Engineering a Minibinder Against a Flavin Reductase Like Protein

The target was a flavin reductase like domain-containing protein from Eubacteriales: MSTISKCMNSLSQGVYVIGSKKDETYNLMTAAWVTQVSANPNQLAVAIGASHLTAGLVREQEKFSLSVLAEGQEQAARICGTQSGRNVDKSKLVSCEVNKKGMPVVNGSAAWLDCEVSRCIDLGDHVLVIAEVVDGEVFSDKVLLYDAETYFPG

The starting design was a 79-residue minibinder: SAAFDAFNRAYRRATTDDQREGVRRGIRLLERIMAEAGGMSPAELRERIKLLLQDFVLYMQFPYSFEGEEEFLELIDSL

Here is the predicted structure of the unmutated complex.
């Protein structure tokens, strides 16, 4: 592993699930590169792999939900990050419900946020999505942190 | 096995040292699972392999997308 890659691994990351709706089905995708970037108004940024279906849906629909996964939700993270086929309705494989804005959120999460996209920036391998947080609810302060050495030790 | 074959193909496709190292970790962890296989039912073995493949995809996906990800997703679904 390169020196720069080791340095990048020092950045702390939570584990999140991006929720979107496509026609009559819900789309869920695990993400880790999420951070607050403004407070007036409240805005966050999320980097989404450019080749993933979720990047296109978020850009087209200009809205999404974000579930902040809690401690113990590692399997939800696995399911939402590793399903084959772009047509798989992950909401049937993970316990989720629909929030007041019609977006899927993962049950048991520490929080959910409803997001409205303000801009998308193409970075090559990812799309950086900047969004205003327009609604949300907190249930716990016990958030899931990504730790590669726990799940994929060297 | 199908999992070893998938990792070997990923190693040949890898274009960076970071990608090759991720695949080597996957192979090493799979070898450890297989060394313990005699103490597992077939269902336990399949579940252990499935978890490894899921964690590999998340590991490779988070720092950088990688060529051949869909092959691993298909294999995960088959287990």
């Amino acid at each position: 592993m390169s020196t720069i890659s080791k340095c990048m691994n020092s950045l702390s990351q939570g584990v999140y699930v991006i929720g979107s709706k496509k026609d009559e089905t819900y789309n869920l995708m695990t993400a880790a590169w999420v951070t607050q970037v403004s407070a007036n108004p409240n805005q966050l940024a999320v980097a989404i792999g450019a080749s993933h279906l979720t990047a296109g849906l978020v850009r087209e629909q200009e809205k999404f939900s974000l579930s902040v996964l809690a401690e113990g939700q590692e399997q939800a993270a696995r399911i939402c990050g590793t399903q084959s086929g772009r047509n798989v309705d992950k909401s049937k494989l993970v316990s989720c419900e629909v929030n007041k804005k019609g977006m899927p959120v993962v049950n048991g999460s520490a929080a959910w946020l409803d997001c409205e996209v303000s801009r998308c920036i193409d970075l090559g391998d990812h799309v950086l999505v900047i969004a205003e947080v327009v609604d949300g609810e907190v249930f716990s302060d016990k958030v899931l942190l990504y730790d590669a050495e726990t799940y994929f030790p060297g | 096995s199908a999992a070893f074959d998938a990792f070997n193909r990923a190693y040949r496709r890898a274009t960076t040292d970071d990608q090759r190292e991720g695949v080597r970790r996957g192979i090493r962890l799979l070898e450890r699972i297989m060394a313990e296989a005699g103490g597992m039912s077939p269902a336990e073995l399949r579940e252990r392999i499935k978890l490894l493949l899921q964690d590999f995809v998340l590991y490779m996906q988070f720092p950088y997308s990688f060529e051949g990800e869909e092959e691993f997703l298909e294999l995960i679904d088959s287990l």

The binder's third helix lay across target residues R78, T82, T30 to A32, and Y146. Its second helix met the target's two ends, notably F152, and its fourth rested on the target loop from T82 to S84.

All structures and effects on binding here were a computational model's presumably reasonable guesses, not measurements. Each variant was made from the working design, the best so far, and its changes were carried forward only if predicted binding improved.

The first variant combined L58N and Y59W in the third helix. L58 had rested against target R78 and G81, and Y59 against target A148 and F152. As I read the prediction, the pair was a large loss for binding. No reliable bound arrangement emerged. A polar asparagine may have suited the leucine's niche poorly, or tryptophan may have been too bulky.

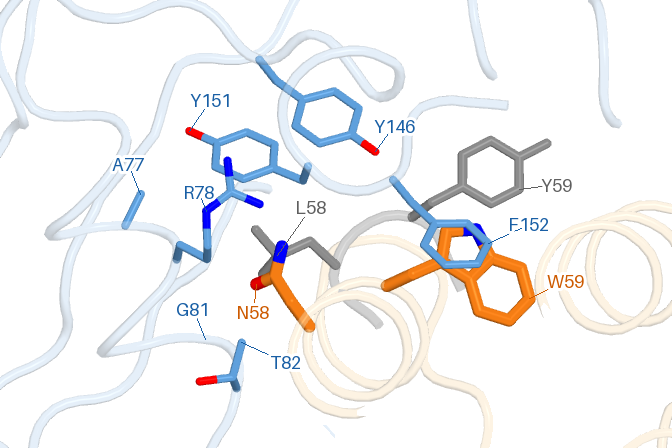
L58N and Y59W, with old side chains in gray, new ones in orange, and target residues including R78, G81 and F152 in blue. In every panel, a dashed line is a polar contact in that particular model; the text follows the consensus of the predictions, so the two can differ.

L51I altered a third-helix leucine lying against target R78, while E69D shortened a loop residue that grazed target H52. This variant was a keeper, predicted to bind far better, and became the working design. I51 still met R78, and D69 had no stable contact. Binder L58 gained a backbone hydrogen bond to target Y146, and binder Y59 exchanged target F152 for Y146. The helix may have settled more favorably, though neither change could be credited alone.

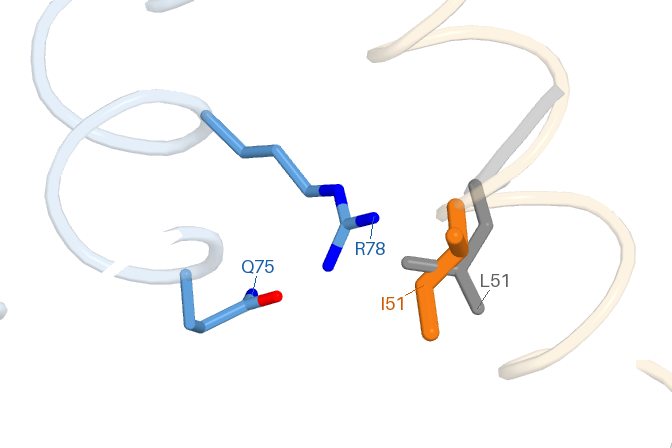
L51I beside target Q75 and R78.

Next came R25Y and I51S. R25, in the second helix, had formed a salt bridge with target E149, hydrogen-bonded to the backbone of F152 and lain along F152 to G154; I51 had touched target R78. Once these changes were made, the modelled interaction was severely undermined. The binder could not be placed with confidence, perhaps for want of the arginine's charge or the isoleucine's nonpolar surface.

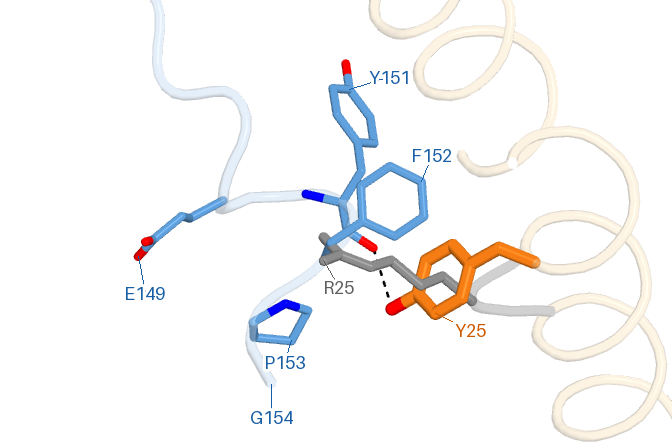
R25Y with target E149 and F152 to G154.

Y59R replaced a ring lying against target Y146 to A148 and Y151, and I76F enlarged a fourth-helix contact with target T82. I took the computed result as a major loss for binding. No dependable complex was found; a partly buried charge or crowding at T82 could have been responsible.

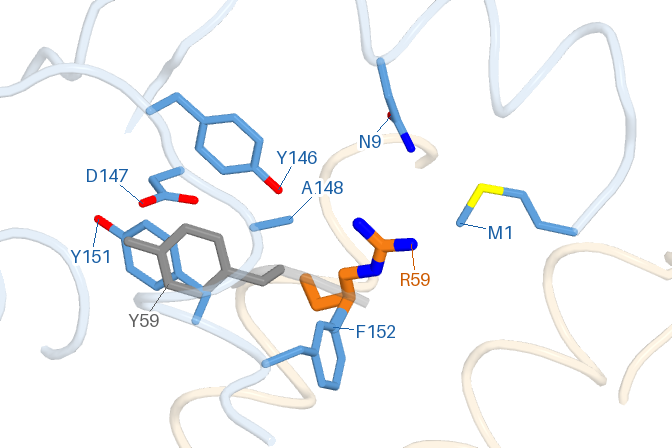
Y59R among target Y146, D147, A148 and Y151.

In the binder's loop, S65N changed a residue with no regular partner, and F66Y one that leaned on target H52. The variant was one to drop, predicted to bind worse. N65 reached target D125, but Y66 left H52, apparently a poor exchange.

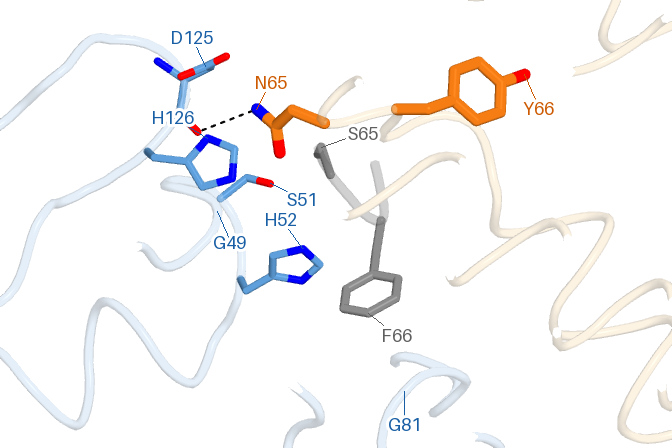
S65N and F66Y near target H52, D125 and H126.

R25L removed the arginine paired with target E149, while L29F enlarged its helical neighbor on target F152 and P153. With both in place, the predicted interaction was greatly weakened. L25 retained only F152, while F29 extended to G154. Extra nonpolar contact probably could not replace the salt bridge and hydrogen bond.

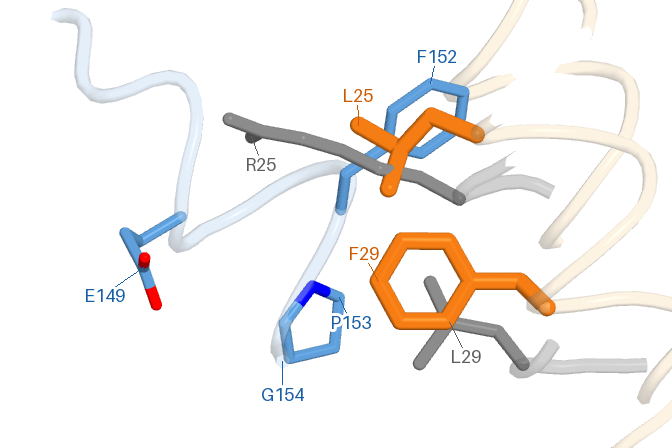
R25L and L29F facing target E149 and F152 to G154.

Y59F took the hydroxyl off the ring beside target Y146, and L73M changed a fourth-helix leucine on target T82 to S84. To my eye, the prediction showed a heavy loss for binding. Both positions kept their partners, and F59 added target F152, so the local contacts did not explain it.

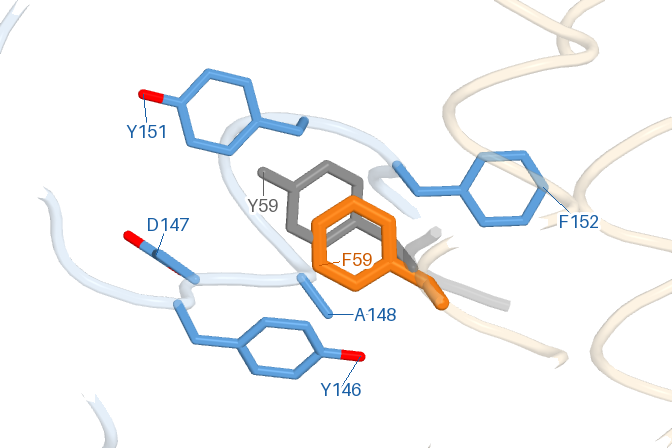
Y59F with target Y146, Y151 and F152.

F62I replaced the third-helix ring on target T30 to A32, and E67L a loop glutamate hydrogen-bonded to target S51. This variant was discarded, with weaker binding expected. Neither new residue held a stable contact. Isoleucine presumably lacked the ring's reach, and leucine's side chain could not hydrogen-bond.

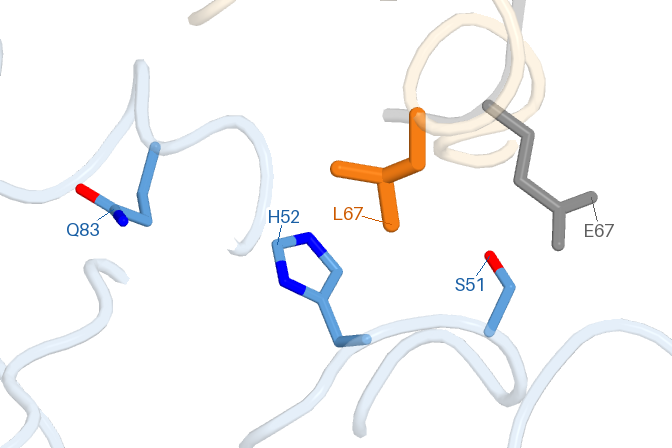
E67L near target S51, H52 and Q83.

L29Y and M60L changed two residues touching target F152, with L29 also meeting P153. Once they were introduced, the computed interaction was much weaker. Both still reached F152, but binder F56 lost it, and binder R25 lost P153 and G154. The fit around the target's tail may have been disturbed.

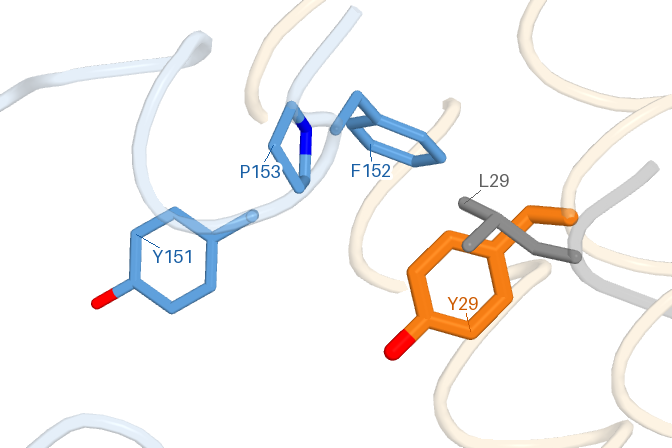
L29Y beside target Y151, F152 and P153.

D18I and G26I both lay in the second helix. D18 had hydrogen-bonded to target S5 and the S2 backbone, while G26 had brushed target F152. I read the pair as a large predicted loss for binding. I18 lacked those bonds; I26 reached target Y151, but neighboring binder R25 lost its links to E149 and F152. Polar anchoring at both ends of the target seemed to suffer.

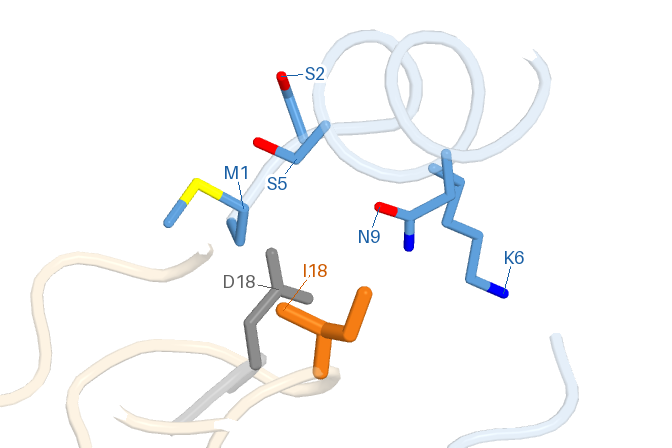
D18I with target M1, S2, S5 and K6.

P63K replaced a third-helix proline resting on target W33, and G68P a loop glycine with no lasting contact. The variant was worth keeping, predicted to bind better, and became the working design. K63 lay against target N9 and Y146 and hydrogen-bonded to Q13, while P68 still had no regular partner. Lysine's long stem and polar tip plausibly suited this mixed surface, although proline may also have helped by stiffening the loop.

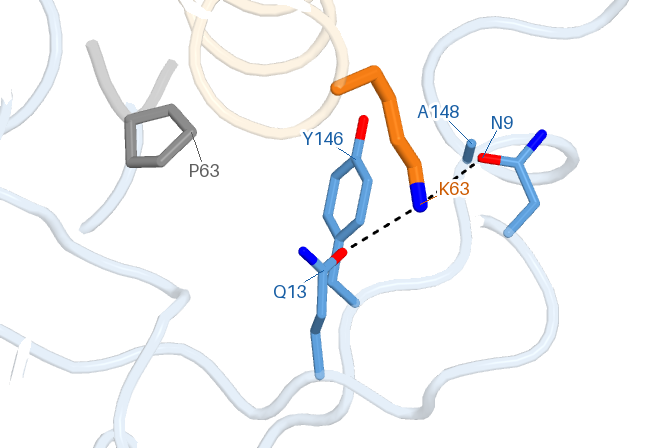
P63K near target N9, Q13 and Y146, with the old binder laid onto the new pose.

L29Y was then paired with E67L. L29 had touched target F152 and P153, and E67 by now hydrogen-bonded to target H52. After these changes, the modelled interaction was weakened. Both residues kept their packing partners, but the hydrogen bond disappeared, a likely part of the cost.

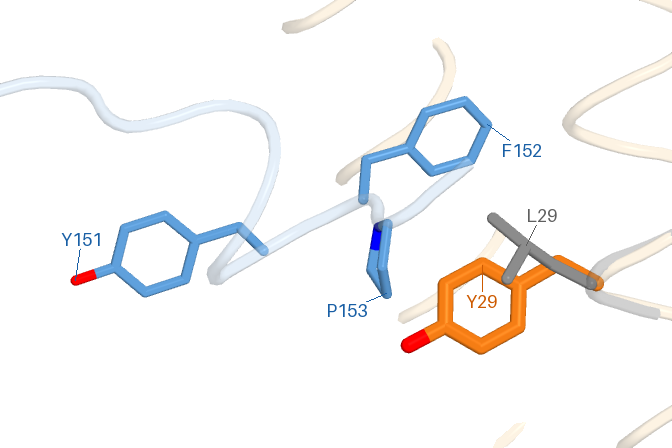
L29Y with target Y151 to P153.

L29K put a charge beside target F152 and P153, and F62L shrank the residue covering target T30 to A32 and Y146. As I saw it, predicted binding fell sharply. K29 added a hydrogen bond to the P153 backbone, but L62 no longer reached T30. The new bond perhaps could not offset a less well filled site.

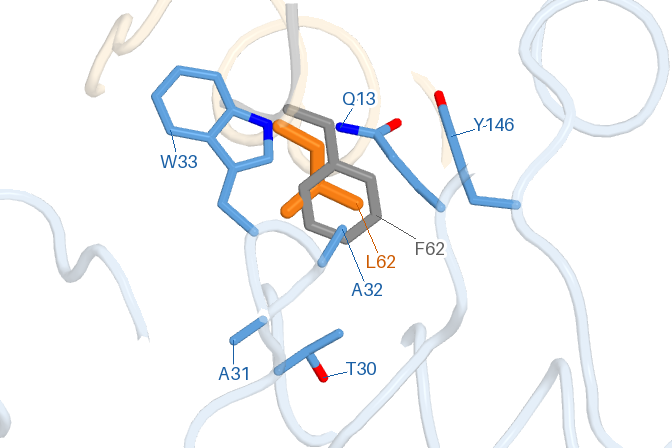
F62L among target T30 to W33 and Y146.

G26D changed the glycine skimming target F152. Its companion, D77S, replaced a fourth-helix aspartate that hydrogen-bonded to target S84 and paired with K90. This variant was dropped, predicted to bind far worse. D26 and S77 hydrogen-bonded to target Y151 and N87 respectively, but the salt bridge vanished, and binder R25 and L29 lost some tail contacts. As with isoleucine, a side chain at position 26 may have displaced its neighbors.

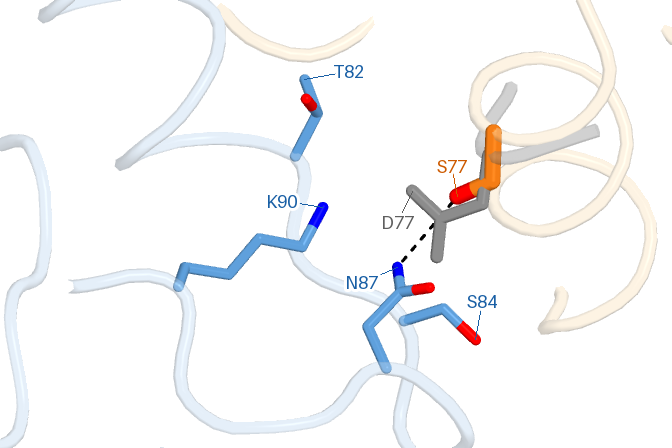
D77S beside target S84, N87 and K90.

D55F replaced the third-helix aspartate paired with target R78, and S65K a serine now hydrogen-bonded to target D125 and H126. Once both were made, the predicted interaction was badly undermined. F55 lay against target R78 and Y151, and K65 against W33 and H126. Simple packing seemed a poor substitute for matched polar groups.

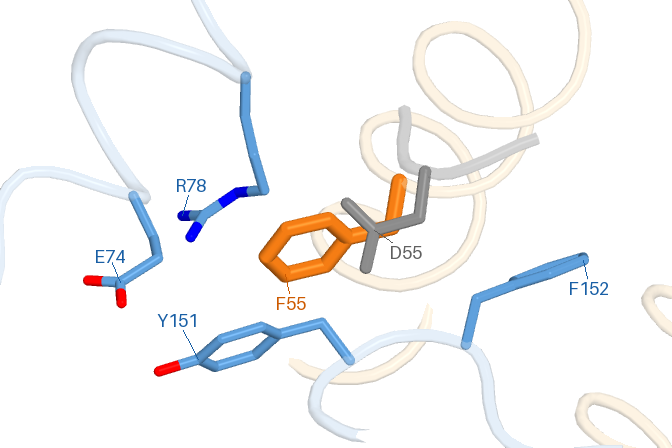
D55F with target R78, Y151 and F152.

L52F enlarged a third-helix contact with target F152, while E74S removed a fourth-helix charge paired with target R86. I judged the computed result a loss for binding. F52 still met F152, but S74 scarcely reached R86, pointing to the missing salt bridge as a possible cause.

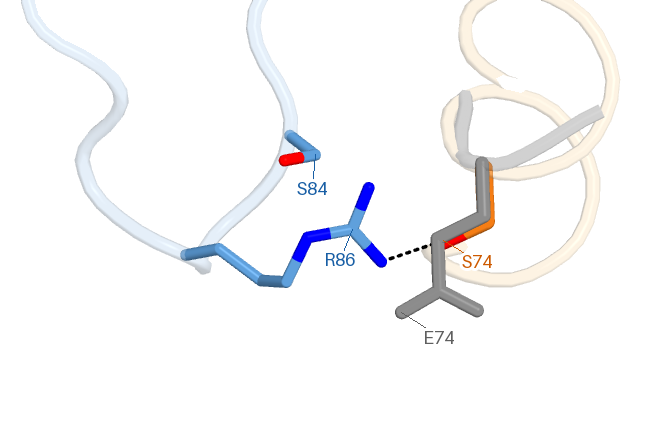
Binder change E74S near target S84 and R86.

F62L and E74A changed the binder's ring on target T30 to A32 and its glutamate on target R86. The variant was set aside, with far weaker binding expected. L62 again missed T30, A74 made no salt bridge, and binder S65 lost its hydrogen bonds to the target. Any of these could have contributed.

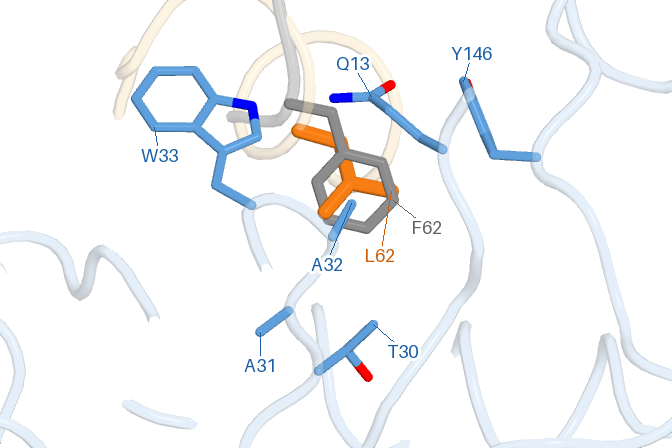
F62L facing target T30, A31, A32 and Y146.

R28K altered a second-helix residue that grazed target G154, and F62Y added a hydroxyl to the ring on target T30 to A32. With these changes, the modelled interaction was greatly weakened. K28 made no stable contact, Y62 lost T30, and binder K63 lost its bond to target Q13. Like isoleucine and leucine, tyrosine seemed to match this site less closely than phenylalanine.

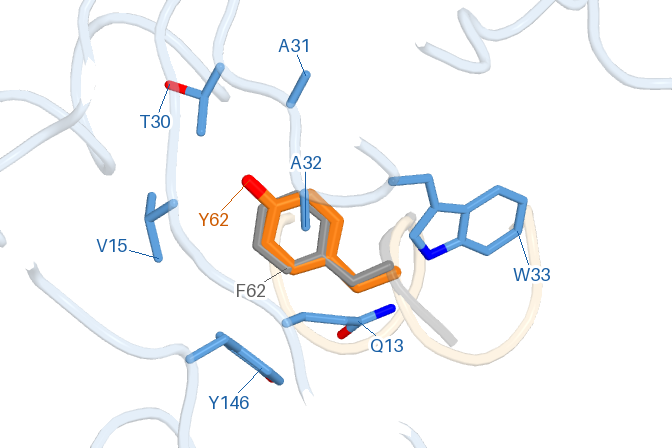
F62Y among target Q13, T30 to W33 and Y146.

R25L and E74H replaced the binder's salt-bridge partners for target E149 and R86. In my reading, the pair was a predicted loss for binding. L25 touched target F152 and G154 without polar bonds, while H74 lay against R86 and hydrogen-bonded to it. That bond presumably made up only part of what the charges had supplied.

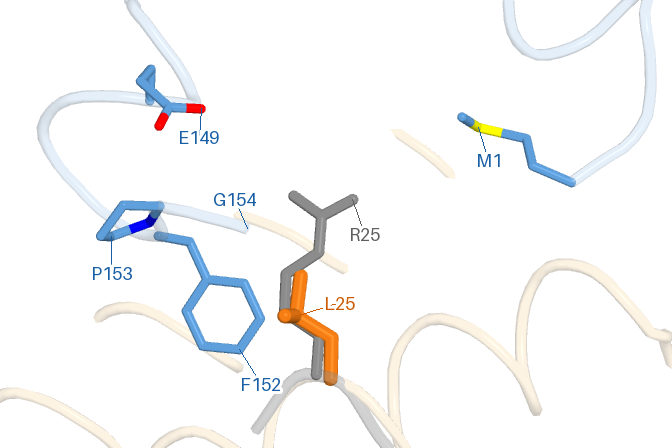
R25L with target E149, F152 and G154.

The best design overall, predicted to bind far better than the start, carried L51I, P63K, G68P and E69D: SAAFDAFNRAYRRATTDDQREGVRRGIRLLERIMAEAGGMSPAELRERIKILLQDFVLYMQFKYSFEPDEEFLELIDSL

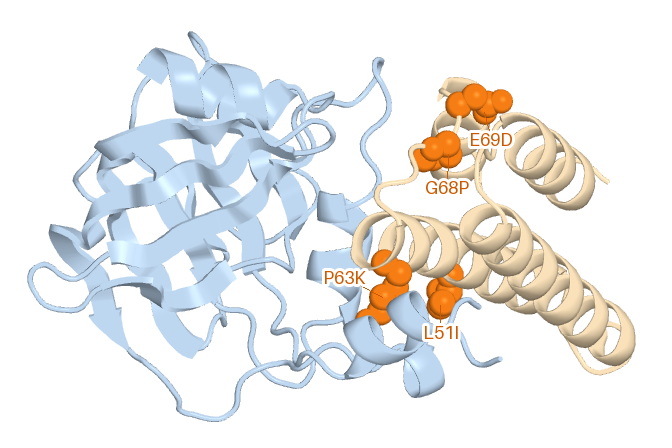
The whole final complex, with the target pale blue, the binder pale orange and side chains differing from the start as orange spheres.

For this target, the predictions favored a closely fitted nonpolar center, though paired changes left each position's share uncertain. Binder L58 and F62 covered the region around target T30, with phenylalanine preferred at 62, while binder L29, L52, F56 and Y59 surrounded target F152. Aliphatic binder residues V57, L73 and I76 rested on target T82.

Around that center, the predictions favored complementary polar groups: binder acids at 55, 74 and 77 for target R78, R86 and K90, and arginine at 25 for target E149. Binder D18, K63, S65 and E67 supplied hydrogen bonds to target S5, Q13, D125 and H52 respectively. The changes to avoid, by the same predictions, were stripping away these polar groups, adding a side chain at binder G26, and reshaping the central residues, even by a single hydroxyl.